# Reading an Antibody Interface: HC, LC and an Acidic Helical Target

## The starting design and how it sits

The target is a DUF4440 domain-containing protein from Exiguobacterium. The binder is an antibody Fv with a heavy chain (HC) and a light chain (LC), each numbered sequentially along the chain shown.

Target sequence: MTLENTMHQLQESMLKGDLTQVSHLLSPEFTFIDALGRSFDAETYLDHYVDPENIRWLSRTDDFSYIDHFEDTAIQYSLTEDRFEYGTTQYVGRFRVVSVYRATTEGWKWHFGQLTSLDPS

Starting design: VH: QVQLQESGPGLVQPSQSLSITCTVSGFSLKAYTIHWVRQSPGKGLEWLGVIWSDDKTYYNAAFISRLSISKDNSKSQVFFKMNSLQTNDTAIYFCVREALVLKVLYYWGQGTLVTVSA VL: DVLMTQTPLSLPVSLGDQASISCRSSQTLLDSDGDNRLEWYLQKPGQSPKLLIYKASNRASGVPDRFSGSGSGTDFTLKISRVEAADLGVYYCFQSVNYPYTFGGGTKLEIK

Here is the predicted structure of the unmutated complex.
């Protein structure tokens, strides 16, 4: 599976809340740091940011992306606008996103993600 | 916010059947694998069986003749039934959520004590 | 069934000591992917077991680096470099390579 296919499937699966598909695209060592500085592993990321029991994604758009590729590792830099519901409240946020992907025998996996908020605090 | 909570009868007489309900919250049950484990003074921790997201099951051979696991995704409940209880079935019974990525036993319920006594 | 033998059964320590717990399996725990399907759990008094180490040597999220797991095949070790009060309880090893999945008998880490 190419890196571009992994990134595409990841975005589609997250928008659909497809826990099983997203779980196949995460490395076992996956770490995510959200815009509040909270750290998540693969399991807690799935619970908090994917599971439709807890979150409903409305949209995610990418305005800019650059990929720096090193053998079995790729670093993606992007700007996003995310819209989602958590509980009964809708949120809109704009973020600078850094993602690290690792090539494995099963294809490319998302290994690390970090958000920095672009919105005024 | 992920929670699993077992609810069982507490006290059961020998030869009776045991029914335990595991009620889950904070996750979509239909996407996860749930295991059952018990803990007793005589045998420590014992793995009893599993129900996968597609409702298929697999049971420890030592219990297969008297064990049944099922679930209702719409109610966020997993059901455990074991027939023909004896005093050595006295234990704390746990339901346990498997991690999706690591495929390990990850979130454990608090457990429910079942005492088998005449 | 895969037999999981833990030693010692009881491990009295002083706070700040190093502790070492052994788990031996009757069959190899290597799966077809080359991973050792061996986990370590800690059960504190009155609580459910909590995952410490997966696949023999990997710390679960939030587990301090004073915990380390090692070993391969049939012989595994959990080490705690400096025991703290929060580390007291019963440690279990667990295999998920062959049905039925099985636990070790437990090692109680307790104050001298």

Everything below is computed, not measured: a structure prediction model supplies the poses, and its own assessment of the interface is the basis for each edit's inferred effect.

HC does most of the contacting. In CDR-H3, L100 packs on target L19, S23 and L46, V101 on S23, L26 and A42, and L102 on P28. R97 forms a salt bridge with target E43 and D47, while Y106 hydrogen-bonds to D41 and packs on E43. In CDR-H1, S28 hydrogen-bonds to target D51 through both backbone and side chain, the G26 backbone bonds to N54, and A31 and Y32 pack on L19. LC adds S61, packed on D41. The site therefore pairs a small greasy patch with many acidic residues.

## HC 101 and its neighbours

The first candidate carries HC V101→I + LC Y54→I. For this variant, the interface with the target is predicted to bind much worse, so the baseline stays. V101 fills a space between S23, L26 and A42, and LC Y54 only grazes P28. The model does not settle on a placement for the new side chains. Isoleucine is greasy like valine but larger, so crowding is a possible reason, though the LC edit came along too.

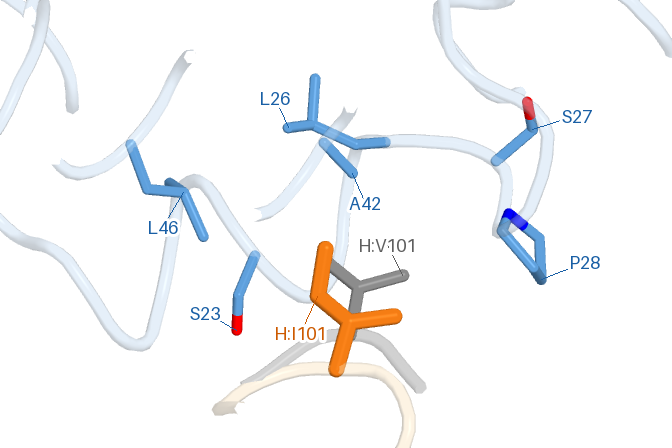
HC V101→I near target S23, L26, S27, P28, A42 and L46, with the old side chain gray, the new one orange and the target blue. Dashes in these pictures mark polar contacts in a single prediction; the description keeps to bonds found in a majority of the models.

The next candidate is HC E98→N + V101→A. Its predicted binding is much worse than that of the baseline, which is kept. E98 lies only at the fringe of target E43, whereas V101 is well packed. Alanine stays nonpolar but is smaller, so it probably fills the space less well. The pose is again uncertain, and the two edits cannot be separated.

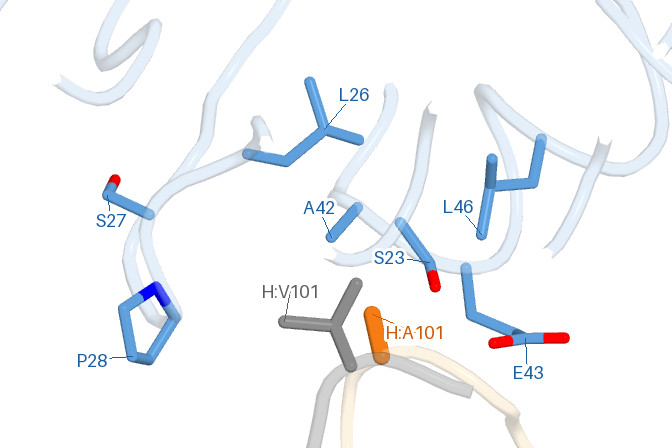
HC V101→A near target S23, L26, S27, P28, A42, E43 and L46.

Now consider HC V101→D alone. Predicted call: it sharply reduces binding, and the baseline is unchanged. Aspartate puts a charge where valine touched L26 and A42. Burying a charge against nonpolar side chains is costly, which likely explains the result, although the variant has no dependable pose of its own.

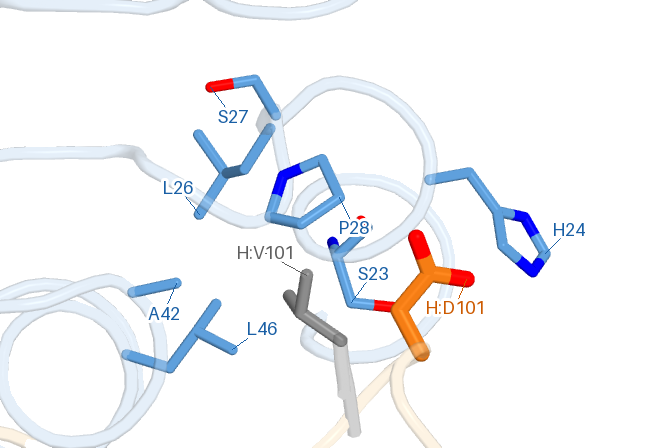
HC V101→D laid onto the earlier design's pose, with target S23, H24, L26, S27, P28, A42 and L46.

For the HC L100→H + V101→L variant, the interface with the target is predicted to bind much worse, and the baseline stands. L100 had packed on L19, S23 and L46, with its backbone bonded to E43. Histidine is more polar than leucine and suits that greasy patch less. Leucine at 101 is bulkier than valine. Either change could contribute, and the model cannot place the pair reliably.

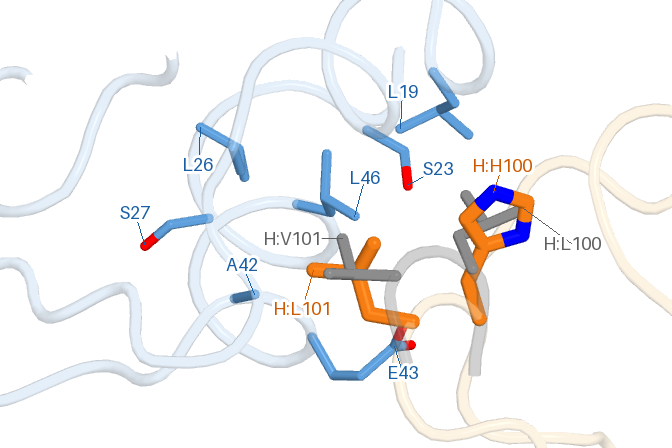
HC V101→L and L100→H near target L19, S23, L26, S27, A42, E43 and L46.

## The far end of CDR-H3

A single edit follows, HC Y107→D. Binding after it is predicted to be much worse than that of the baseline, which is retained. Y107 makes only light contact with target T44 and D47. An aspartate here brings negative charge towards D47, and repulsion is a plausible reason, but the variant's pose is not trustworthy enough to show it.

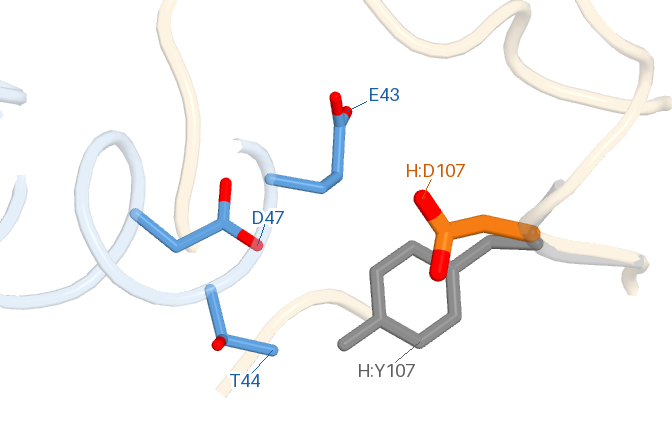
HC Y107→D laid onto the earlier design's pose, with target E43, T44 and D47.

Next comes HC L102→G + Y107→M. Predicted call: binding drops sharply, and the baseline remains. L102 rests on P28, and glycine has no side chain to do that, so lost packing may be part of the cause. Methionine also replaces the lightly touching Y107 ring. With no settled pose, the shares of the two edits stay unknown.

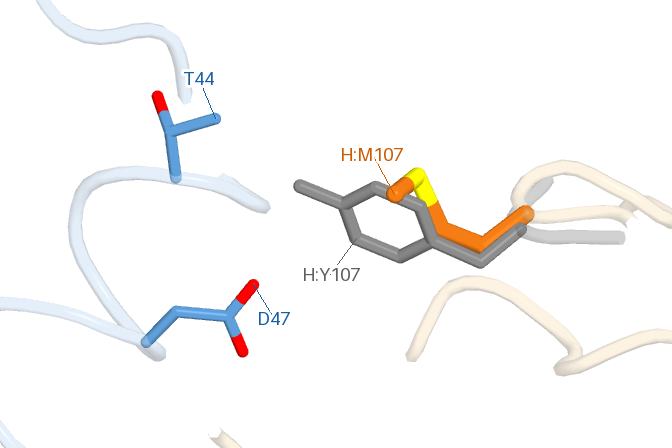
HC Y107→M near target T44 and D47.

## The CDR-H1 edge

For the HC F27→Y variant, the interface is predicted to bind much worse, leaving the baseline in place. F27 brushes target D47, D51 and E53. Tyrosine keeps the ring and adds a hydroxyl, normally a mild change. Such light contacts do not explain so large a drop, and the new side chain has no reliable placement.

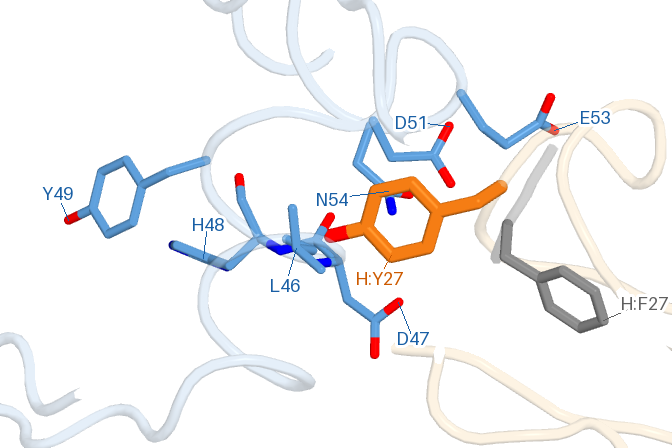
HC F27→Y laid onto the earlier design's pose, with target L46, D47, H48, Y49, D51, E53 and N54.

## HC 102 over P28

This candidate combines HC L102→I + LC Y99→L. Its binding is predicted to be better than that of the baseline, so both edits are carried forward. I102 packs on P28 just as L102 did, and LC 99 has no lasting target contact before or after. LC S61 gains a hydrogen bond to D41, which may help. Neither edit can be credited alone.

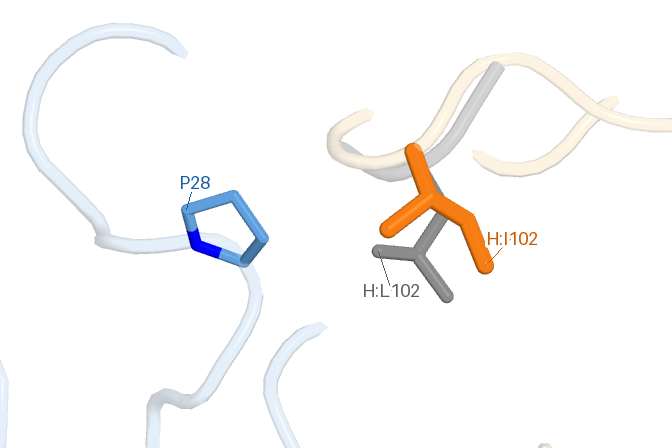
HC L102→I near target P28.

Position 102 changes again, with HC I102→F. Predicted call: it reduces binding, and I102 stays in the baseline. Phenylalanine still packs on P28, so the contact itself is not lost. Its larger, flat ring may simply fit less well than the compact isoleucine, but the listed contacts do not settle the matter.

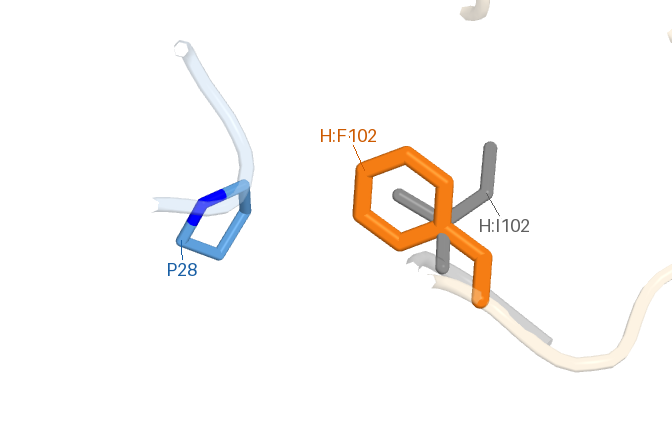
HC I102→F near target P28.

## CDR-H2 and the two ends of CDR-H3

For the HC Y58→D variant, the interface with the target is predicted to bind better, and D58 joins the baseline. Yet this CDR-H2 residue has no steady target contact as tyrosine or as aspartate. The contacts offer no explanation; any benefit is presumably indirect.

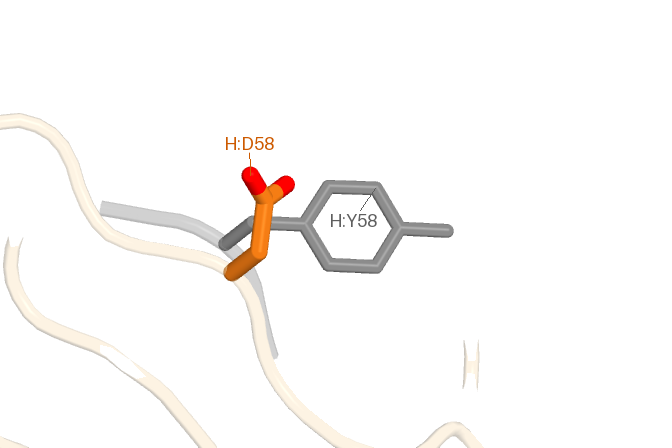
HC Y58→D, with no target residue close enough to be drawn.

The next candidate is HC Y106→G + Y107→F. Predicted binding is on par with that of the baseline, which is kept. G106 gives up the hydrogen bond to D41 and the packing on E43. At 107, the hydroxyl goes and with it a hydrogen bond to D47, but F107 now packs on E43. That new packing may offset some of the loss.

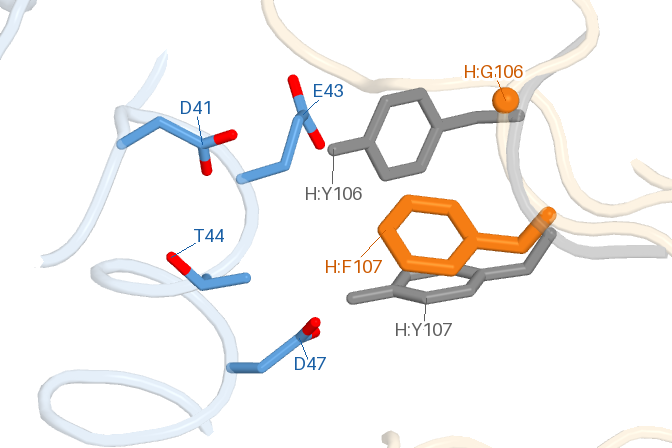
HC Y107→F and Y106→G near target D41, E43, T44 and D47.

Consider next HC D55→G + A99→G. Predicted call: it enhances binding, and both glycines enter the baseline. D55, in CDR-H2, has no steady contact with the target. A99 packs on E43, and G99 merely grazes it. A contact shrinks while the prediction improves, so the contacts do not give the reason, and the edits are not tested apart.

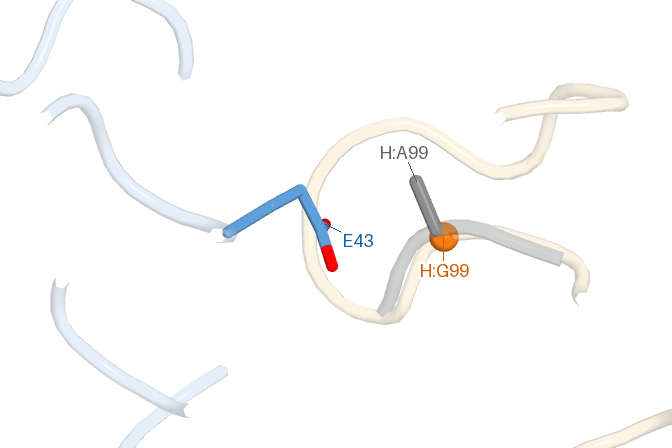
HC A99→G near target E43.

## CDR-H1 together with CDR-H3 and LC

For the HC F27→L + L100→M variant, the interface is predicted to bind much worse, and the baseline holds. M100 retains all the contacts of L100, including the backbone bond to E43. L27 keeps light touches on D51 and E53 but loses those on D47 and N54. Y32 even gains a hydrogen bond to D51. Losing the aromatic ring at 27 may matter, but the contacts do not account for the size of the drop.

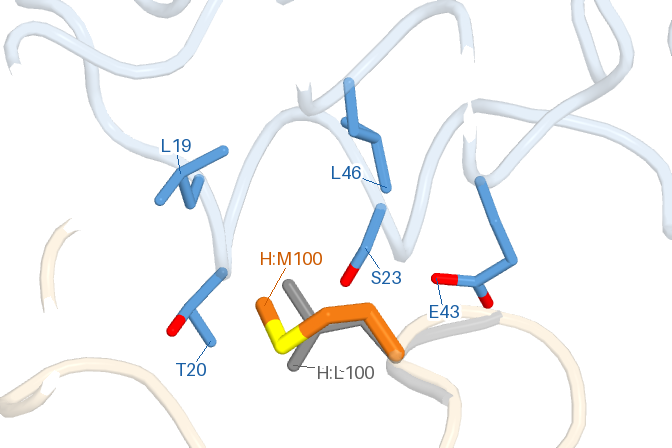
HC L100→M near target L19, T20, S23, E43 and L46.

Then comes HC F27→H + S28→R. Binding is predicted to be much worse than that of the baseline, which is unchanged. R28 is only lightly in touch with D51, P52 and E53, and both S28 hydrogen bonds to D51 are gone. A31 and Y32 also lose their packing on L19, and LC S61 its hydrogen bond to D41. Arginine's charge suits acidic neighbours, but its bulk may displace the loop.

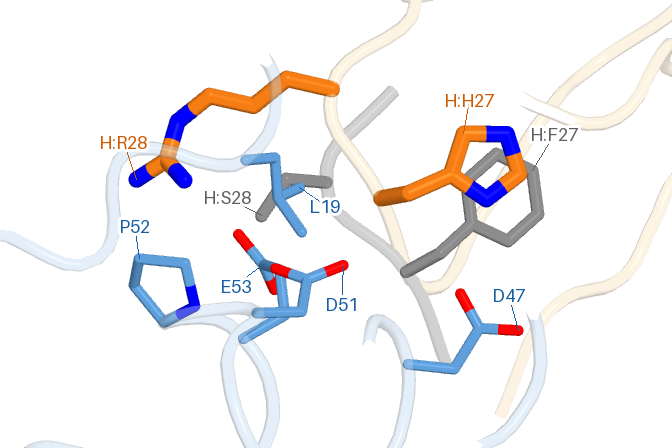
HC S28→R and F27→H near target L19, D47, D51, P52 and E53.

The candidate HC S28→Y + LC S61→G tests both chains at once. Predicted call: it reduces binding, and the baseline stays. Y28 keeps the backbone bond to D51 and gains packing on L19, but the side-chain bond to D51 disappears. G61 has no side chain with which to keep the bond to D41. Lost polar contacts with these two acids are a reasonable explanation, though not one that can be divided between the edits.

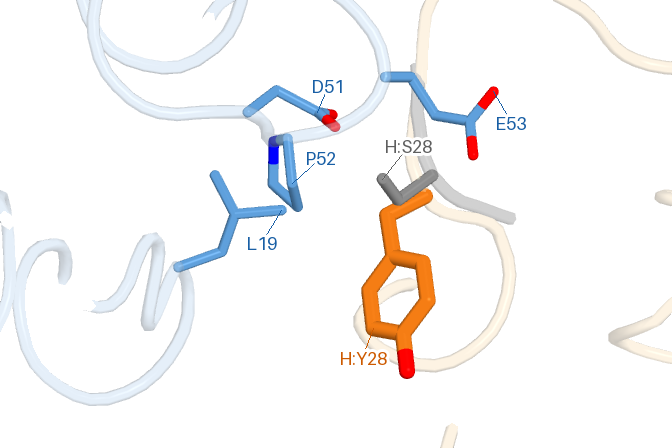
HC S28→Y near target L19, D51, P52 and E53.

The last candidate is HC S28→D + Y106→P. For this variant, the interface with the target is predicted to bind much worse, so the baseline is final. D28 keeps its backbone bond to D51 but sets one negative charge beside another, a likely penalty. P106 loses the contacts with D41 and E43, as G106 did in a pairing that came out even.

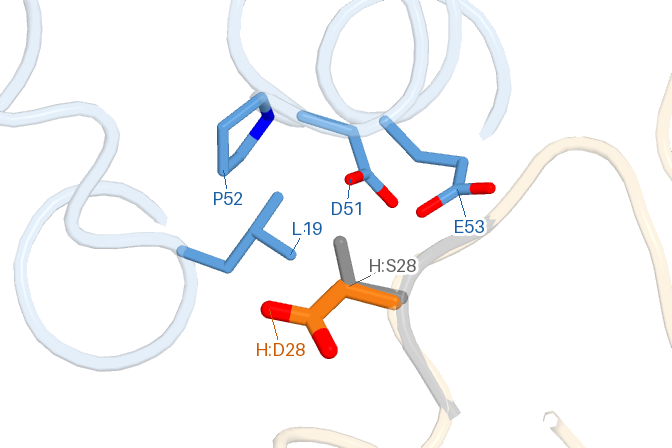
HC S28→D near target L19, D51, P52 and E53.

## The final design

The overall best design carries HC L102→I, Y58→D, D55→G and A99→G, plus LC Y99→L. It is predicted to bind far better than the start, with a confidently modelled interface.

Final design: VH: QVQLQESGPGLVQPSQSLSITCTVSGFSLKAYTIHWVRQSPGKGLEWLGVIWSDGKTDYNAAFISRLSISKDNSKSQVFFKMNSLQTNDTAIYFCVREGLVIKVLYYWGQGTLVTVSA VL: DVLMTQTPLSLPVSLGDQASISCRSSQTLLDSDGDNRLEWYLQKPGQSPKLLIYKASNRASGVPDRFSGSGSGTDFTLKISRVEAADLGVYYCFQSVNLPYTFGGGTKLEIK

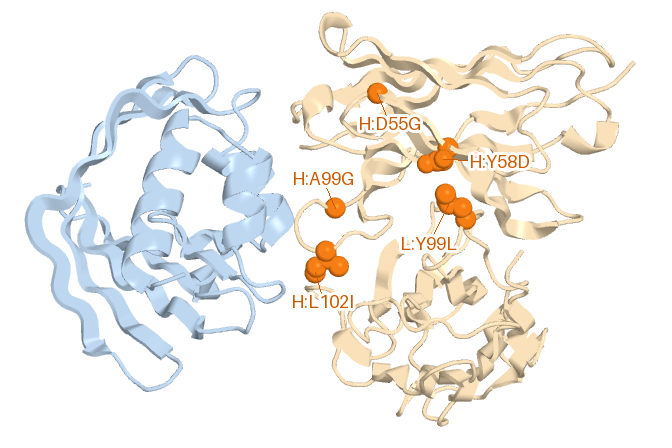
The whole final complex, with the target pale blue, the binder pale orange and the side chains that differ from the start shown as orange spheres.

## What this target wants from a binder

The predictions favor a compact, nonpolar CDR-H3 core. At HC 101, valine outranks isoleucine, alanine, leucine and aspartate, though only aspartate was tested alone. Leucine at HC 100 suits L19, S23 and L46; histidine and methionine appeared only in losing pairs. Over P28, HC 102 favors isoleucine over phenylalanine, while the step from leucine came with an LC edit.

Around the core, the target is acidic. R97 answers E43 and D47 with positive charge and was never varied. HC S28 offers D51 a small polar side chain, and its arginine, tyrosine and aspartate replacements all ranked lower, each in a pair. LC S61 plays a similar part at D41. Added negative charge facing these acids is best avoided, as Y107→D suggests. HC F27 is best left alone: tyrosine fails by itself, and leucine and histidine fail in company, for reasons the contacts leave open.

Finally, contact lists have limits. Y58→D is predicted to help without touching the target, and the D55→G + A99→G pair helps while giving up packing. Positions away from the interface are worth testing too.